# Designing a minibinder for the Thc operon regulatory protein

The target was the Thc operon regulatory protein from Cupriavidus oxalaticus.

Target sequence: MSARTLQLGFRKSKNTTPMEYLRLLRLHGARADLQQARQGKGTVSAIALRHGFTHLSLFSREYRREFGELPSQTLRAASQDPQRG

Starting binder: MSEEEKEERIARAIERNARRYERRRRRLLRRLRRLLEAIERNEDDPELVAAADRVKEQMERLEREFVREWERIMAQ

Predicted structure:
Amino acid sequence: MSARTLQLGFRKSKNTTPMEYLRLLRLHGARADLQQARQGKGTVSAIALRHGFTHLSLFSREYRREFGELPSQTLRAASQDPQRG
Amino acid sequence: MSEEEKEERIARAIERNARRYERRRRRLLRRLRRLLEAIERNEDDPELVAAADRVKEQMERLEREFVREWERIMAQ
């Protein structure tokens, strides 16, 4: 777990409920999966569901609010990364 | 203890608690999914239904433990 993730946890814990903190942690987990995923039909929805998000439009909105981009944009950038081969 | 050191300690404890909860929740969800599939195949076998109910109860207990530990950490 990175130093940034530790700092995020502390600041969020001061200003949120335990269950809202879990939602944020799930968003970070979903982003990590998107950064490792290969682009394909339904990849965003599959990753969202894996992390417990059942409402895809809400997931996308919350994701954009947290990370400044849509989940599909994260997936596209990751699929274009040459290091993934 | 400096303010920065205290903040790091709290952040680690919060994260450790959340990771433990998510890991255990994921295991219980996998077990529940398998039980629900077996229930469907076996015409709602009462023994399988009871096992699924016990897993649901374990999930509820796990969430209460997570919240209690969160409150303990935040009271430091």
């Amino acid at each position: 777990m990175s130093a940034r993730t530790l700092q995020l946890g502390f600041r969020k814990s001061k200003n949120t409920t335990p269950m809202e903190y879990l939602r944020l942690l799930r968003l970070h987990g979903a982003r990590a999966d998107l950064q490792q995923a290969r682009q394909g039909k339904g990849t965003v929805s599959a990753i969202a569901l894996r992390h417990g998000f059942t409402h895809l439009s809400l997931f996308s909105r919350e994701y954009r609010r947290e990370f400044g981009e849509l989940p599909s944009q994260t997936l596209r950038a990751a699929s274009q990364d040459p290091q993934r081969g | 203890m400096s303010e920065e050191e205290k903040e790091e300690r709290i952040a680690r404890a919060i994260e450790r608690n959340a990771r433990r909860y998510e890991r255990r929740r994921r295991r219980l969800l996998r077990r529940l999914r398998r039980l629900l599939e077996a229930i469907e195949r076996n015409e709602d076998d009462p023994e399988l239904v009871a096992a699924a109910d016990r897993v649901k109860e374990q999930m509820e207990r796990l969430e209460r433990e997570f919240v209690r530990e969160w409150e303990r950490i935040m009271a430091q």

Every structure and every effect on binding described here was predicted by computer, and none was measured.

## Positions along the binder's two helices

We begin with E7K/A18L/E63K, which was predicted to bind worse than the starting binder, our baseline. Neither sequence had a reliable position on the target, so contacts could not explain the decline.

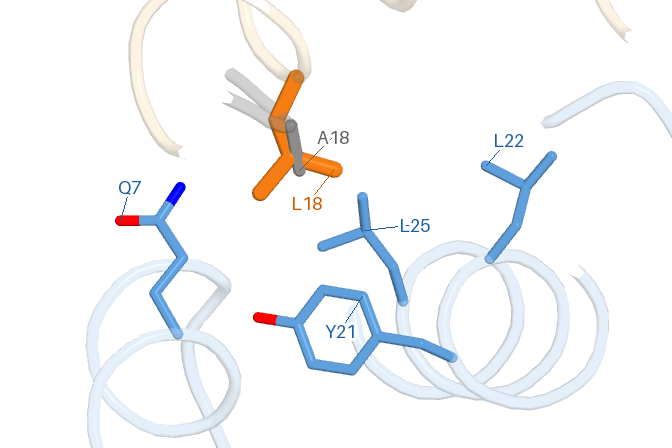
A18L near target Gln7, Tyr21, Leu22 and Leu25, with the old side chain gray, the new one orange and the target blue. These views use one predicted model apiece and draw its polar contacts as dashes; the text follows the consensus of the predictions, so the two can differ.

With F66A, binding was likely to be poorer than the baseline's. This replacement removed an aromatic ring from helix 2, but again neither placement was trustworthy enough to show why that mattered.

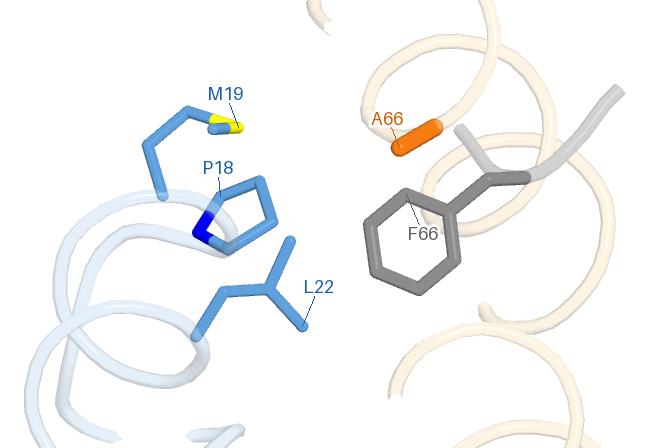
F66A with target Pro18, Met19 and Leu22.

Taken alone, E15F looked likely to tighten binding, and it became the baseline. The binder now had a credible position, with Phe15 on helix 1 resting against the target's Met1 and Leu25. Those greasy side chains presumably welcomed a larger, less polar partner than glutamate.

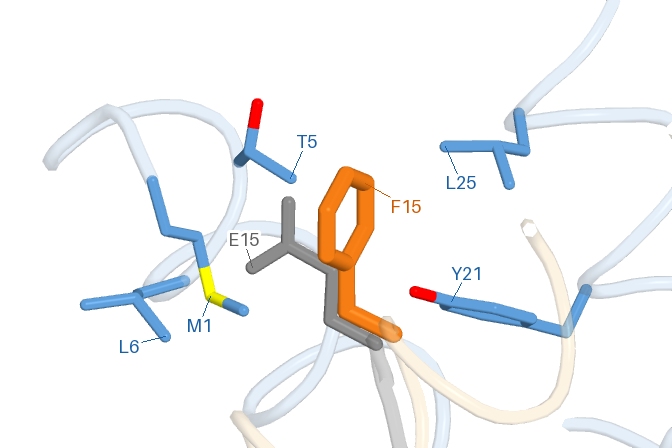
E15F with target Met1, Thr5, Leu6, Tyr21 and Leu25.

For Y21H/R26Y/E63Y, the modelled association was favored over the baseline, and all three replacements were carried forward. Binder position 21 still lay against the target's Leu22, and position 26 still only brushed its Arg50. On helix 2, Glu63 had touched target Met19, whereas Tyr63 reached Leu22 as well. Covering more hydrophobic surface may have helped, though we cannot divide the credit.

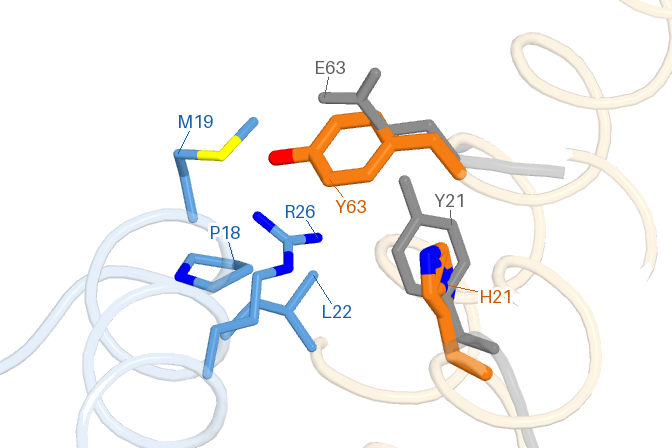
E63Y and Y21H with target Pro18, Met19, Leu22 and Arg26.

Y63L/F66L was predicted to bind far worse and was dropped. The binder's Tyr63 had covered target Met19 and Leu22, and its Phe66 had covered Pro18 and Leu22. With two leucines, no dependable placement remained. Leucine is hydrophobic too, so the size or flat shape of one or both rings probably mattered.

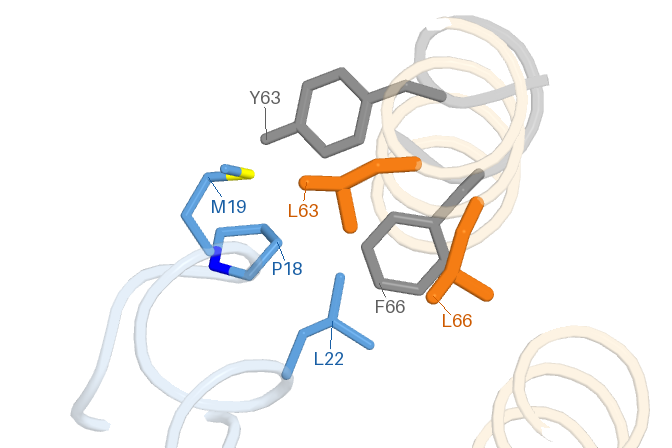
Y63L and F66L with target Pro18, Met19 and Leu22.

## Helix 1, from the target's Phe10 to its His51

Once E22I/R25W was made, binding was expected to improve, and this design became the baseline. The binder's Glu22 had touched target Leu22 and formed a salt bridge with Arg26; Ile22 gave up the bridge and leaned on Leu25 and Arg26.

Now consider the charges next door. The binder's Arg25 had sat close to that same target arginine, positive against positive. Trp25 removed this pairing and lay against both Arg26 and His51, while the binder's Tyr26 gained packing and a hydrogen bond with His51. Relieved repulsion and extra contact plausibly outweighed the lost bridge.

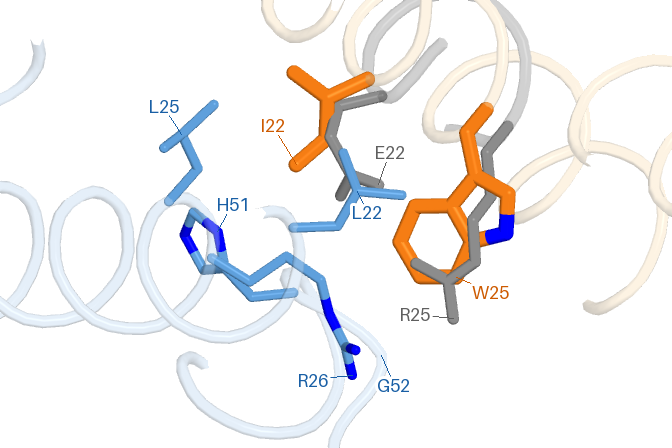
E22I and R25W with target Leu22, Leu25, Arg26, His51 and Gly52.

E7S/H21V appeared likely to bind much less tightly than the baseline. The binder's Glu7 had rested on target Phe10, but Ser7 merely grazed Lys14. Its His21 had touched target Leu22, while Val21 found no lasting partner, and its Trp70 lost contact with target Thr16. The shorter side chains may simply have lacked the reach.

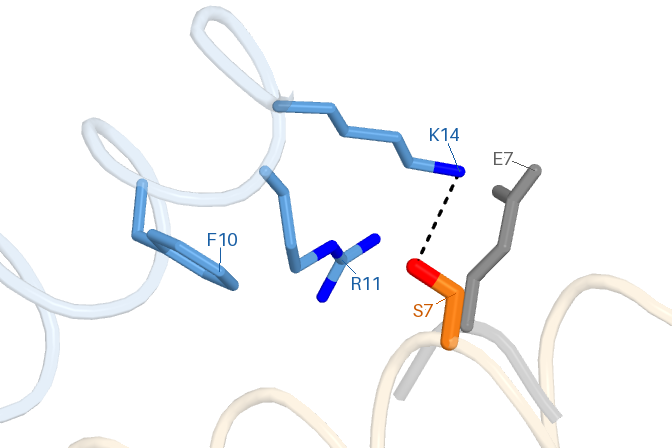
E7S with target Phe10, Arg11 and Lys14.

For Y26F/R33A, the computed association was strongly disfavored. The binder's Phe26 packed against target Arg50 and His51, but had no hydroxyl for the hydrogen bond to His51. Ala33 lost the bond that Arg33 had made to the backbone of target Leu49. The binder's Trp25 also came away from target Arg26 and His51, and a new contact between its Arg12 and target Leu6 did not compensate. Either replacement could have loosened this region.

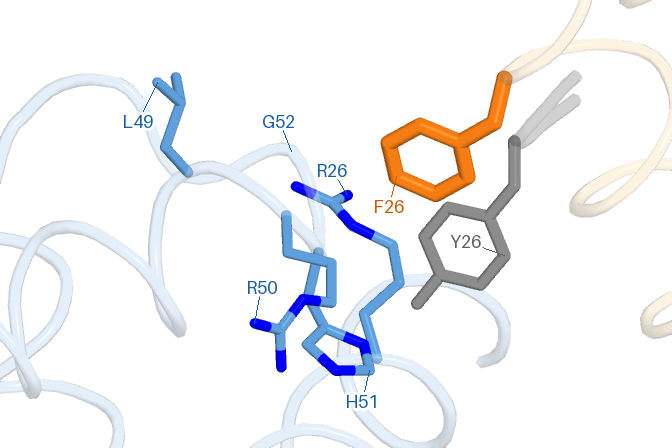
Y26F with target Arg26, Leu49, Arg50, His51 and Gly52.

R33K was predicted to bind worse, so the arginine stayed. Lysine kept the positive charge, yet lost the hydrogen bond to the target's Leu49 backbone and made no stable contact. Charge alone was apparently insufficient; arginine's longer reach and broader hydrogen-bonding tip may suit this site.

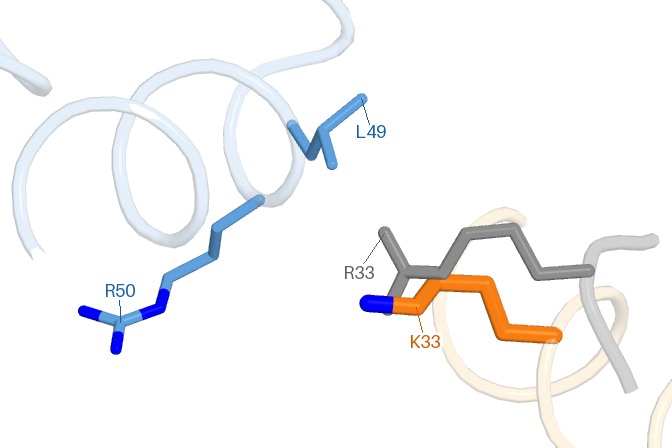
R33K with target Leu49 and Arg50.

With E7M/I14T/R33Q, binding was likely to be far poorer. The binder's Met7 left target Phe10 and only skimmed Lys14, even though methionine is long, so reach could not be the whole story there. Ile14 had fitted against target Ser13 and Tyr21, whereas the smaller, more polar Thr14 hardly met Tyr21. Gln33 grazed target Leu49 without the backbone bond, and binder Trp70 again lost target Thr16. The damage may have been cumulative.

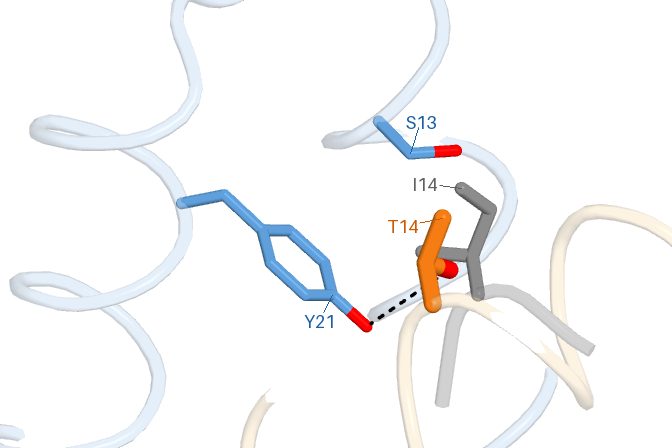
I14T with target Ser13 and Tyr21.

## Around the target's Arg26, its amino terminus and Gly52

I22E/E71Y was expected to bind more tightly, and it became the baseline. Restoring the binder's Glu22 traded contact with target Leu25 for Leu22 and brought back the salt bridge to Arg26. On helix 2, Glu71 had lacked a steady partner, while Tyr71 settled against target Pro18, a ring that aromatic side chains often pack well against. Either change could have contributed. Notice that isoleucine had arrived together with Trp25, so the earlier gain had never shown that isoleucine itself helped.

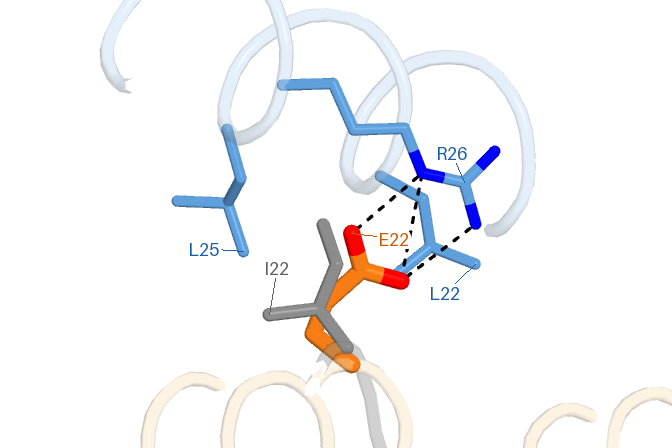
I22E with target Leu22, Leu25 and Arg26.

For F15R/D45N, the predicted association was on par with the baseline, which stayed unchanged. The binder's Phe15 had covered target Met1, Thr5 and Leu25; Arg15 lay against Leu6 instead, perhaps using its long hydrocarbon stem. Position 45, in the binder's loop, made no lasting contact either way. The bond from binder Arg33 to target Leu49 disappeared without an evident net cost, a warning against explaining too much by that one bond.

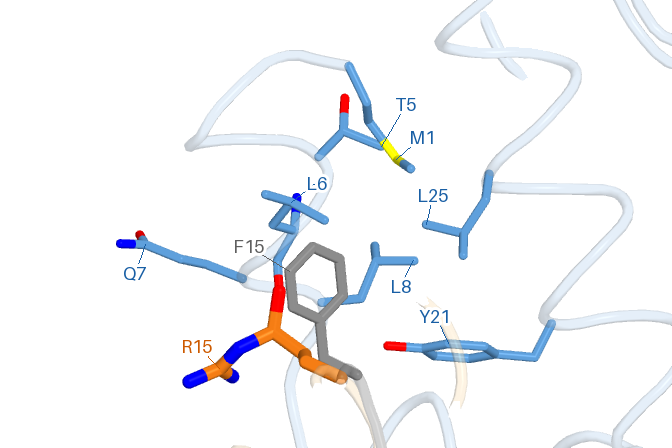
F15R with target Met1, Thr5, Leu6, Tyr21 and Leu25.

R12N/L29F brought no predicted gain or loss to speak of, and was not kept. The binder's Asn12 only brushed target Leu6, where Arg12 had packed. Its Phe29 rested on target Gly52, replacing leucine's glancing contacts from Leu49 through Gly52, and the Arg33 backbone bond vanished again. Small gains and losses may have cancelled.

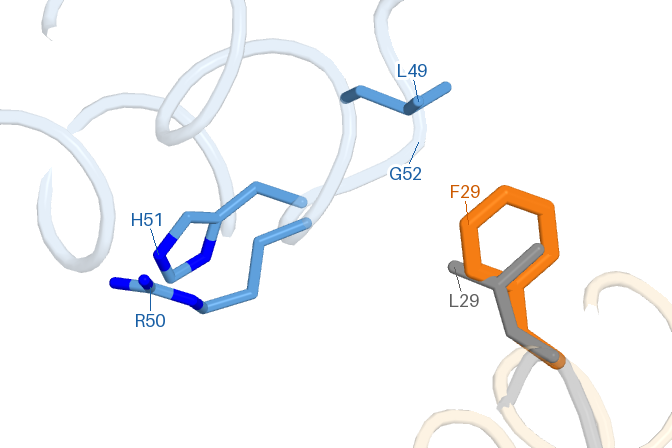
L29F with target Leu49, Arg50, His51 and Gly52.

## The target's Phe10, Pro18, Arg26 and His51

If A11L/F66M was made, binding was expected to be much poorer. The binder's Ala11 had sat against target Phe10, and its Phe66 against Pro18 and Leu22; the new design had no convincing placement. Leucine may have crowded a space sized for alanine, or flexible methionine may have been a poor substitute for a rigid ring.

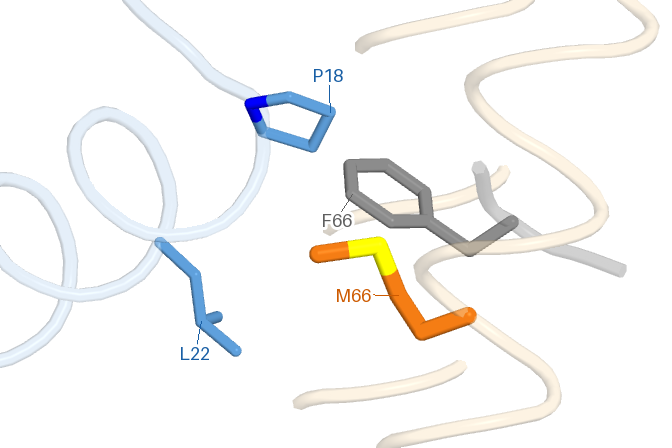
F66M with target Pro18 and Leu22.

H21D/E22R looked likely to bind far less tightly than the baseline. The binder's His21 had only lightly touched target Leu22 and Arg26, but its Glu22 had held the salt bridge to Arg26. No reliable placement survived. Arginine at position 22 would have faced a like charge, a plausible cause, although Asp21 could share the blame.

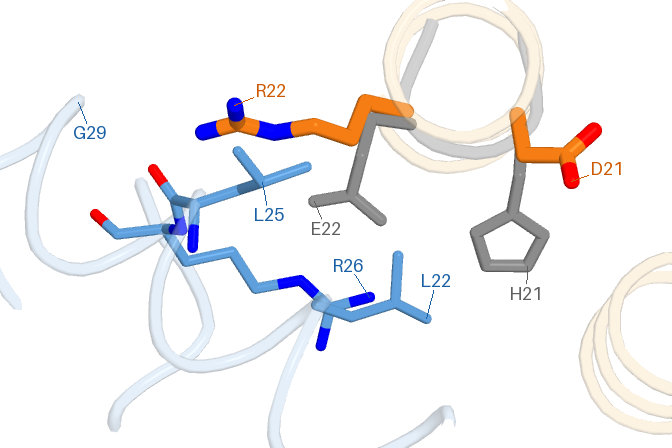
E22R and H21D laid onto the earlier design's pose, with target Leu22, Leu25, Arg26 and Gly29.

For F66Y/W70I, the modelled association was heavily disfavored, and the binder's position again became uncertain. Its Trp70 had spanned target Ser13, Thr16, Thr17, Pro18 and Tyr21, a surface that isoleucine could hardly cover. Tyr66 also added a polar hydroxyl where phenylalanine had met the target's nonpolar Pro18 and Leu22. Either could account for the loss.

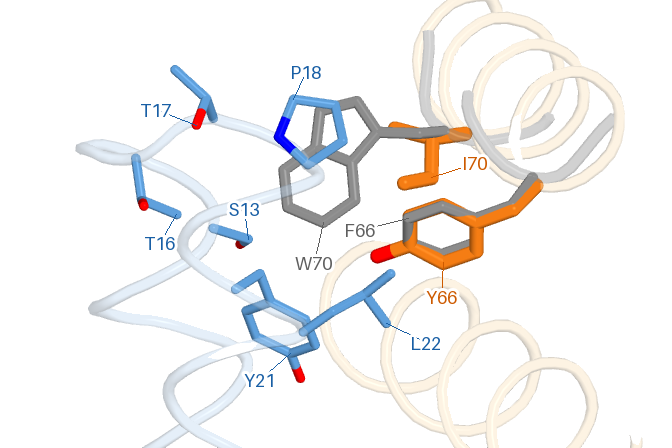
W70I and F66Y laid onto the earlier design's pose, with target Ser13, Thr16, Thr17, Pro18, Tyr21 and Leu22.

E8Y/Y26I/M74N was predicted to bind far worse and was set aside. The binder's Tyr8 packed on target Leu6, where Glu8 had only grazed Phe10, and position 74 remained a faint contact with target Ser13 and Lys14. Ile26 lost tyrosine's packing and hydrogen bond with target His51 and scarcely reached Arg50. Binder Trp25 lost target Arg26 and His51, and the Arg33 backbone bond went too. Both designs that removed Tyr26 thus displaced Trp25, suggesting that the tyrosine steadied its neighbor.

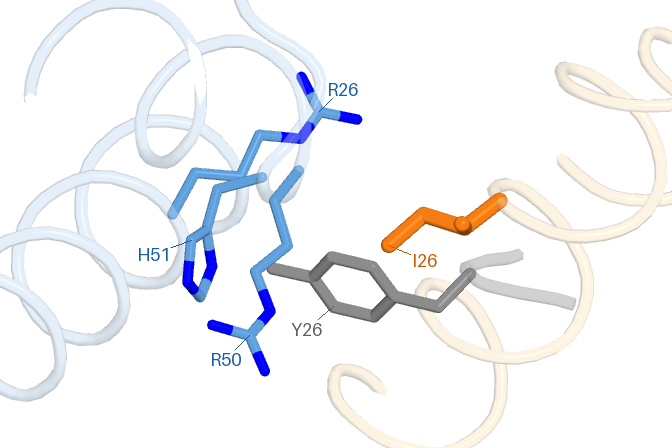
Y26I with target Arg26, Arg50 and His51.

## The whole interface

The best design overall was the one produced by I22E/E71Y, differing from the start by E15F/Y21H/R25W/R26Y/E63Y/E71Y. It was predicted to bind far better than the starting binder, with a confidently modelled interface.

Final binder: MSEEEKEERIARAIFRNARRHERRWYRLLRRLRRLLEAIERNEDDPELVAAADRVKEQMERLYREFVREWYRIMAQ

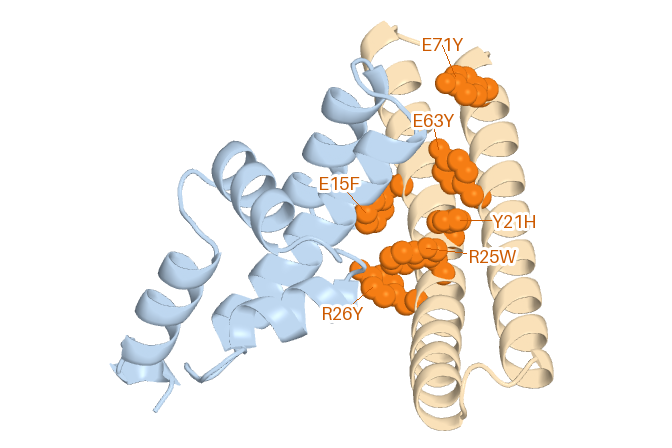
The final complex, with the target pale blue, the binder pale orange and side chains that differ from the start as orange spheres.

So what did this target want? On the binder's helix 2, the predictions favored aromatic side chains: Tyr63, Phe66 and Tyr71, assisted by Val67, over target Pro18, Met19 and Leu22, with Trp70 spanning the surface from Ser13 to Tyr21.

On helix 1, they favored Glu7 against target Phe10 and in a salt bridge with Lys14, a small Ala11 beside Phe10, and nonpolar Ile14 and Ala18 against target Tyr21. Binder position 15 did better with phenylalanine than glutamate, though arginine seemed tolerable. Further along, they favored acidic Glu22 and aromatic Trp25 at target Arg26, Tyr26 hydrogen-bonded to target His51, and arginine over lysine at binder position 33.

The predictions argued against placing positive charge beside the target's Arg26, shrinking the binder's helix 2 rings or removing its Tyr26 hydroxyl. Most of these preferences came from combined replacements; only those at binder positions 15, 33 and 66 were tested singly.